User: The target is Arabidopsis thaliana ABC transporter G family member 3 (ABCG3), possibly just one domain of it.

Target sequence: IAWKDLTVTMKGKRKYSDKVVKSSNGYAFPGTMTVIMGPAKSGKSTLLRALAGRLPPSAKMYGEVFVNGSKSHMPYGSYGFVERETQLIGSLTVREFLYYSALLQLPGFLFQKRSVVEDAIQAMSLSDYANKLIGGHCYMKGLRSGERRRVSIARELVMRPHILFIDEPLYHLDSVSALLMMVTLKKLASMGCTLVFTIYQSSTEVFGLFDRICLLSNGNTLFFGETLACLQHFSNAGFPCPI

Starting minibinder: SPEDLQRLAEKIIELTREVFRALLLAKQGDPETALRKIEDLERKLQELEDEIGKYSPEEAKRLQDEVEKLREWLEWIRKLIEFLLRE

Predicted structure:
């Protein structure tokens, strides 16, 4: 996926003060992790949604988005989008939740849906939790936030997407859970899934796992390139990356 | 008592599983039997909600929240089954 001169404006106020993303350029190679980083209100979630074709009706997009060299929106079912918070069904086990999600979304025989579910469990390192209740409701202790976040991503994997967009995969995770999430996502990318996601901030260990970085501030792209080049770029300018 | 509330939680879990088993039955080509199961499950859910209502709102809040979520799933699944029956 690539984008060129991508500008997003918000409708309903003043026509020239509402640019949320300003002439952004970038790309994500197949099987890599491309991260959109920035502080709150930097435009990172808006850029993510623009790339996924998920902008709200109040927003207007200018510029171009290319998927595999084609100038078109991605077809439904060819990509996954993981919201910042996802509702899970606590009364189901992990396997059951993914199975019924696949049943509702995919045509095919029952055994085919079971195969997709087992692949998603394996990909998100959920094998030890597959028969455990998701929980987190009334008088039932369940999965911790890290496992719950991996289940929400696995739910999107049952569609077998080529590109997966994730809004804040580390949201509300402690440092250990965040590292496990990134290691899991790195492995998922190496198996052929293209990952594009947003991050507010990261530790040095997590930062080293990213393949490409898009740094945003106030809608402007301050840097786009490989992780190592990002560190060198700011060091050469006298502003070493704070982490 | 805490044990009574735990027992009610376990009933909610079992009802939820039965609702999704009815969904499976409908998708496997027997939506008439699935609809009858859904109607029975709606009745069981009402009985469970009535039993939960005997506790104070503070004690029962989380159980009531889960019952409401299950009711939404029941309604959605019933509509799906009714759609399948028109075919």

What is the site like?

Model: It combines a largely hydrophobic helical surface (Glu96, Tyr99, Tyr100, Leu103, Leu104, Leu110) with loops carrying Ile89, Ser91 to Thr93, and His137 to Met140. The binder faces it with helices 1 and 3. All structures and binding effects here are computed, not measured.

User: Is the K69L/W76Y variant worse at binding than the starting design?

Model: No, it is predicted to be about equivalent. On binder helix 3, position 69 makes no lasting target contact as lysine or leucine. Trp76 rests against target Leu104, which the smaller tyrosine only grazes. The starting design remains the incumbent.

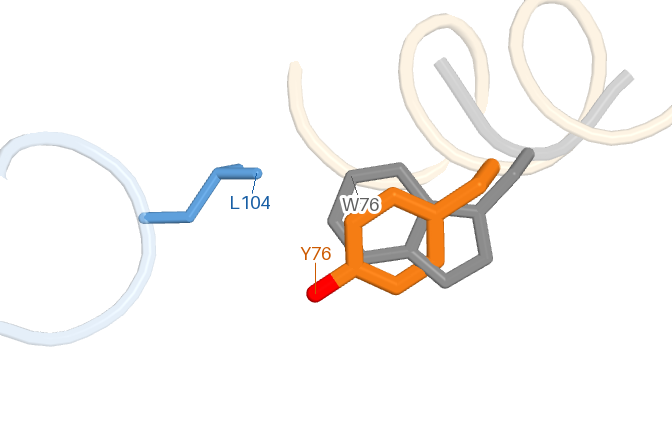
W76Y beside target Leu104, with the old side chain gray, the new one orange and the target blue. Only one of the repeated predictions is pictured each time, with dashes for its possible hydrogen bonds; the description keeps to bonds found in a majority of the models.

User: Does L25E/W76Y show enhanced affinity over the incumbent?

Model: Yes, predicted affinity is enhanced, and this becomes the incumbent. Binder position 25, on helix 1, has no stable contact before or after, and Tyr76 again loosens the packing against target Leu104. The contacts do not explain the gain.

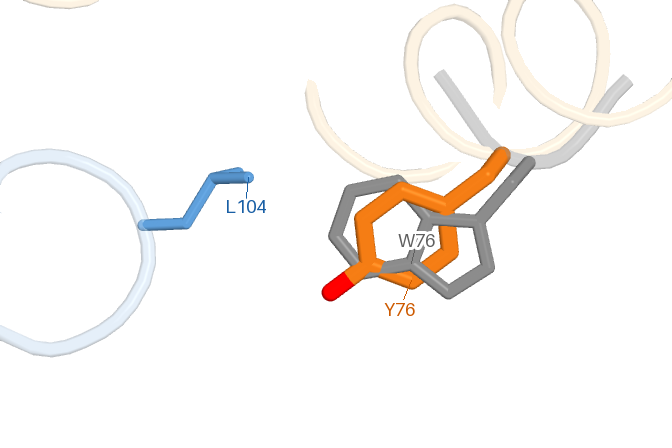
W76Y beside target Leu104.

User: Is E25L/E72D a gain or a loss for binding?

Model: Seemingly a slight gain in the prediction, so both changes carry forward. The binder recovers Leu25 and shortens an acidic side chain on helix 3, with neither position engaging the target before or after. Binder Gln28 now meets target Leu110, while binder Gln6 loses a hydrogen bond to the target's Tyr139 backbone. Neither change can be credited alone.

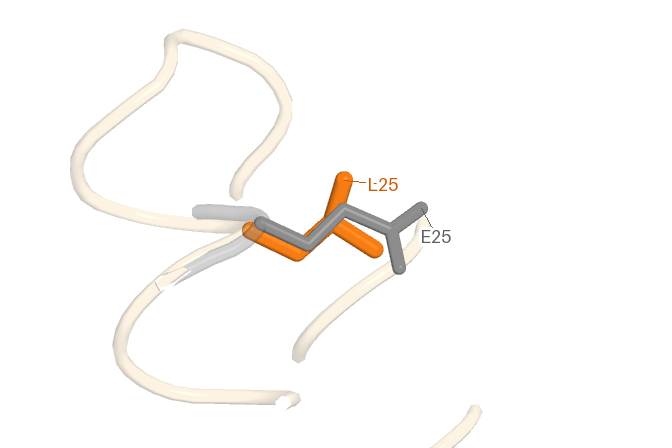
E25L, with no target residue near enough to draw.

User: Could E59L/D72E cost the binder some of its grip?

Model: No, the modelled grip stays about as before, and the incumbent stands. On helix 3, binder Glu59 makes a backbone hydrogen bond to target Tyr139, which Leu59 lacks. Binder Arg62 gains packing and a hydrogen bond with that tyrosine, perhaps compensating. Position 72 stays out of contact.

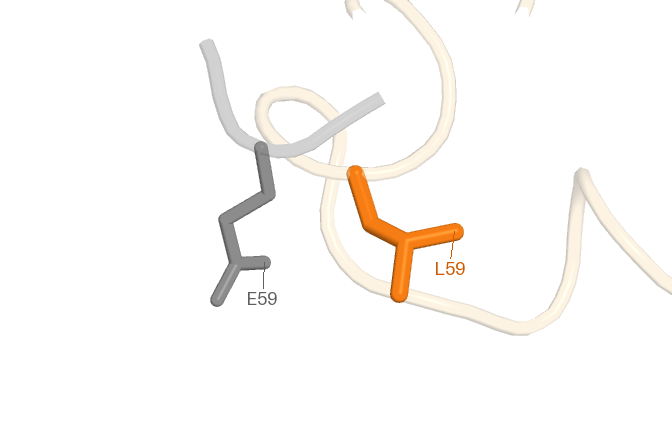
E59L, with no target residue close enough to show.

User: Determine whether binding rises after E66M/D72E.

Model: No, predicted binding stays flat, so neither change is kept. Binder Glu66, on helix 3, lies against target His137 and Cys138, whereas methionine retains only His137. With binder Glu72 making no contact, this suggests that the charge at 66 is dispensable.

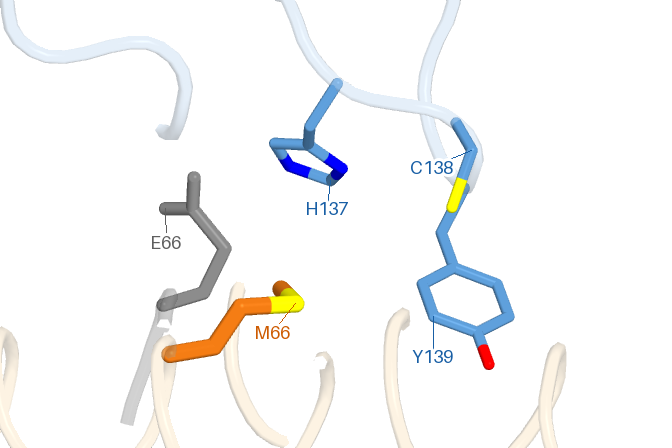
E66M with target His137, Cys138 and Tyr139.

User: Is the effect of R21W/D72E on affinity positive, negative, or null?

Model: Null, as computed, and the incumbent stays. On helix 1, binder Arg21 only brushes target Tyr100, while tryptophan hydrogen-bonds to it. The binder's Leu24, Gln28 and Leu63 each lose some packing, which may cancel any benefit.

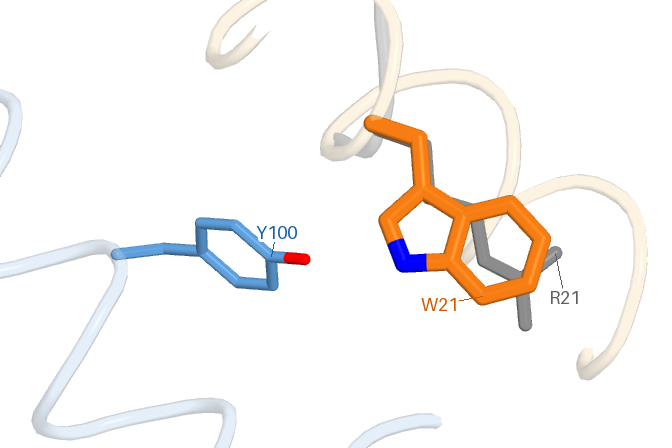
R21W beside target Tyr100.

User: Is the E59R/D72E variant worse at binding than the incumbent?

Model: No, it is expected to be equivalent, and it is not adopted. Binder Arg59 keeps the backbone hydrogen bond to target Tyr139 despite the reversed charge. Such a bond needs no particular side-chain charge, which may explain the tolerance.

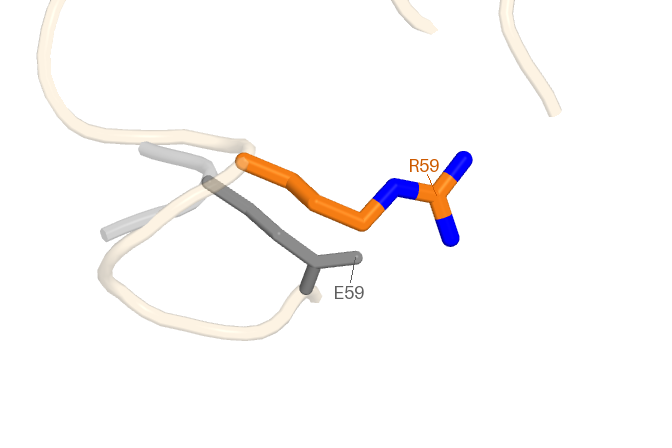
E59R, with no target residue within drawing range.

User: Does V19A/D72E show enhanced affinity over the incumbent?

Model: No, predicted affinity is comparable, and the incumbent holds. Alanine trims binder Val19 on helix 1, but neither changed position touches the target consistently, before or after. Contacts shift elsewhere with no apparent net effect.

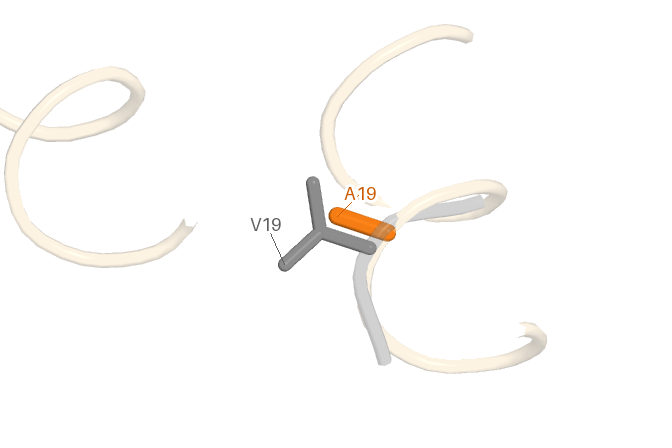
V19A, with no target residue near enough to draw.

User: Is E10L/D72E a gain or a loss for binding?

Model: A predicted gain, making this the incumbent. Binder position 10, on helix 1, has no lasting contact as glutamate or leucine, but binder Ile13 gains packing with target His137, and binder Arg62 with target Tyr139. Leucine favors helices and might steady this segment. Since D72E also appears in several neutral trials, E10L is the likelier cause, though it is not tested alone.

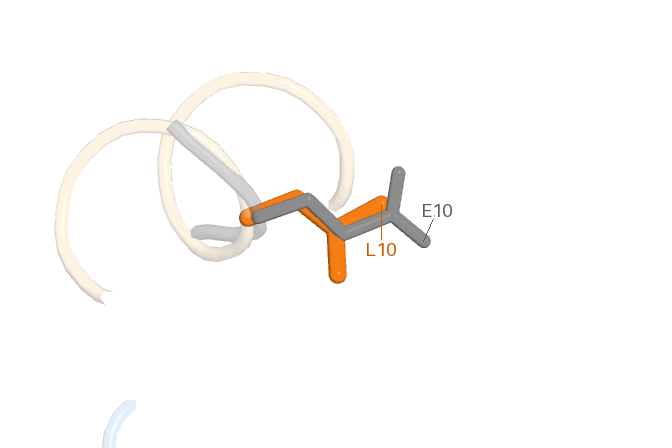
E10L, with no target residue close enough to show.

User: Could L10E/K27R cost the binder some of its grip?

Model: Yes, the modelled grip loosens, so the incumbent stays. Binder Lys27, on helix 1, lies against target Leu103 and hydrogen-bonds to its backbone. Arginine keeps the bond but loses the packing, and binder Leu23 also leaves Leu103. Removing Leu10 at the same time may account for some or all of the loss.

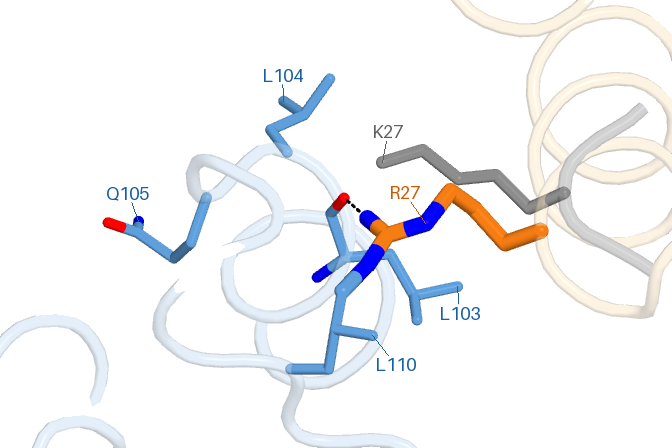
K27R with target Leu103, Leu104, Gln105 and Leu110.

User: Determine whether binding rises after L10E/R21E.

Model: No, it is predicted to fall, and both changes are dropped. Binder position 21 only skims target Tyr100 with either charge. As in the previous trial, binder Ile13 loses target His137, and binder Glu59 loses its bond to target Tyr139. That points toward the shared L10E without clearing R21E.

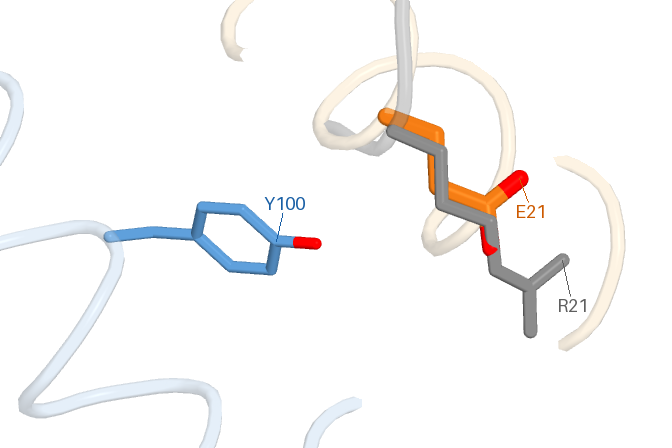
R21E beside target Tyr100.

User: Is the effect of R17K/W73M on affinity positive, negative, or null?

Model: Strongly negative in the prediction, so the incumbent stands. On helix 1, lysine preserves binder Arg17's salt bridge with target Glu96. On helix 3, binder Trp73 covers target Ile89 and Leu104, whereas methionine scarcely reaches Ile89 and gives up Leu104. Losing a broad ring over these hydrophobic residues is the plausible cause, although lysine may also be an imperfect substitute for arginine.

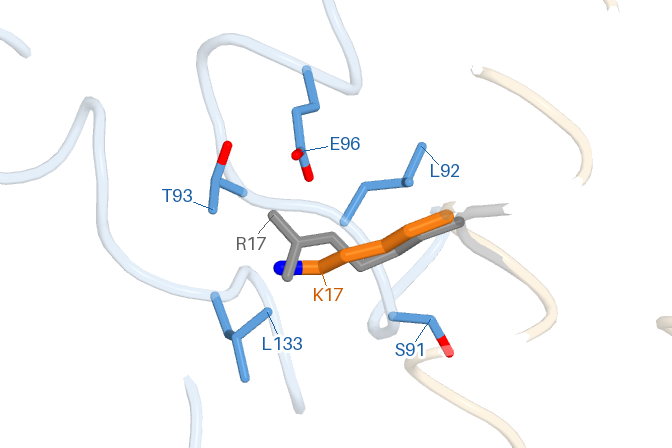
R17K with target Ser91, Leu92, Thr93, Glu96 and Leu133.

User: Is the E59R/R62Y/L74F variant worse at binding than the incumbent?

Model: Yes, it is predicted to be worse, and it is set aside. On binder helix 3, Arg59 keeps the backbone bond, and position 74 remains out of contact. Where Arg62 leans on target Tyr139, tyrosine spreads across target His137, Cys138 and Tyr139 and hydrogen-bonds to the backbone of Gly136 and His137. However, binder Ala9, Ile13 and Leu24 each lose packing. The richer local contact may come at helix 1's expense, but the effects of the three changes cannot be separated.

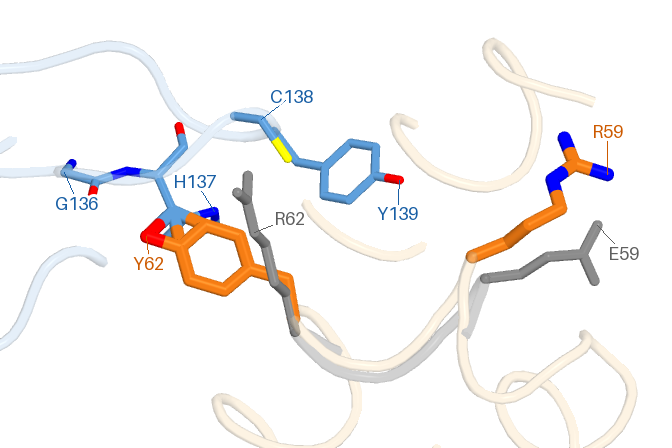
R62Y and E59R with target Gly136, His137, Cys138 and Tyr139.

User: Does L10E/I13F show enhanced affinity over the incumbent?

Model: No, predicted affinity is greatly diminished, and the incumbent remains. On helix 1, binder Phe13 touches target Ser91, His137 and Met140 just as isoleucine does, yet binder Ala9, Thr16 and Leu23 lose packing. The bulkier ring may shift how the helix sits. The drop exceeds those in the other L10E trials, suggesting that I13F adds harm of its own.

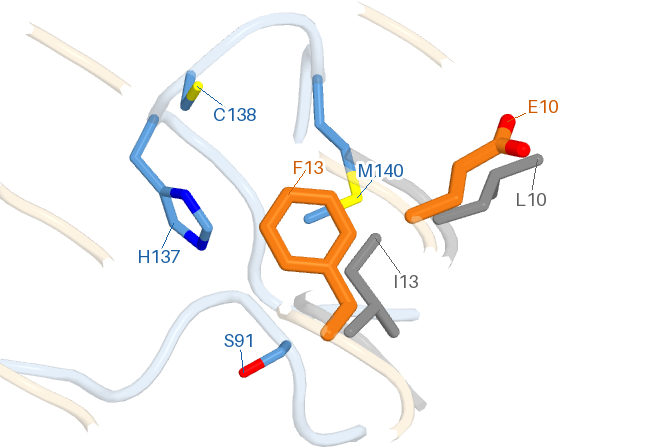
I13F and L10E with target Ser91, His137, Cys138 and Met140.

User: Which design is best overall?

Model: The incumbent from the E10L/D72E trial: SPEDLQRLALKIIELTREVFRALLLAKQGDPETALRKIEDLERKLQELEDEIGKYSPEEAKRLQDEVEKLREWLEYIRKLIEFLLRE

Positions 25 and 72 are back to their original residues, so it differs from the start only by E10L/W76Y. It is predicted to bind far better than the start, with moderate confidence in the modelled interface. Neither new side chain makes a firm target contact, so the benefit is presumably indirect.

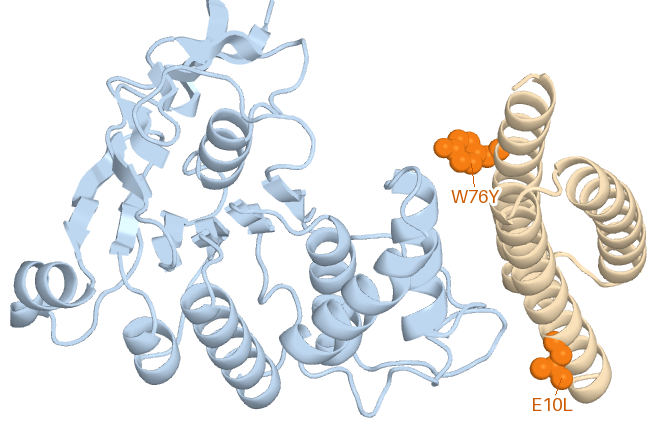
The final complex, with the target pale blue, the binder pale orange and the E10L/W76Y side chains as orange spheres.

User: What does this target want from a binder?

Model: The predictions favor a mostly hydrophobic face with a few polar anchors. On binder helix 1, aliphatic Ile13 fits against target Ser91, His137 and Met140, and positively charged Arg17 pairs with target Glu96. The binder's aromatic Phe20 covers target Ile89, Leu92 and Tyr100, while its Leu23, Leu24 and Lys27 gather around target Leu103. Binder positions 20, 23 and 24 are never varied, so their importance is inferred from structure alone.

On helix 3, the favored design keeps a large aromatic, Trp73, across target Ile89 and Leu104. Binder Glu59, Arg62, Leu63 and Glu66 line the target's His137 to Tyr139 loop, helped by Leu5, Ala9 and Ile12 from helix 1, and positions 59 and 66 tolerate the substitutions tried in the neutral trials. Outside the main contacts, the predictions favor binder Leu10 and Tyr76.

They disfavor variants that bring glutamate back to position 10, enlarge position 13, or pair a slimmer residue at 73 with lysine at 17, though each is tested only in combination. Added hydrogen bonds from binder positions 21 or 62 do not ensure better predicted binding, so preserving the packing along both helices appears to matter more.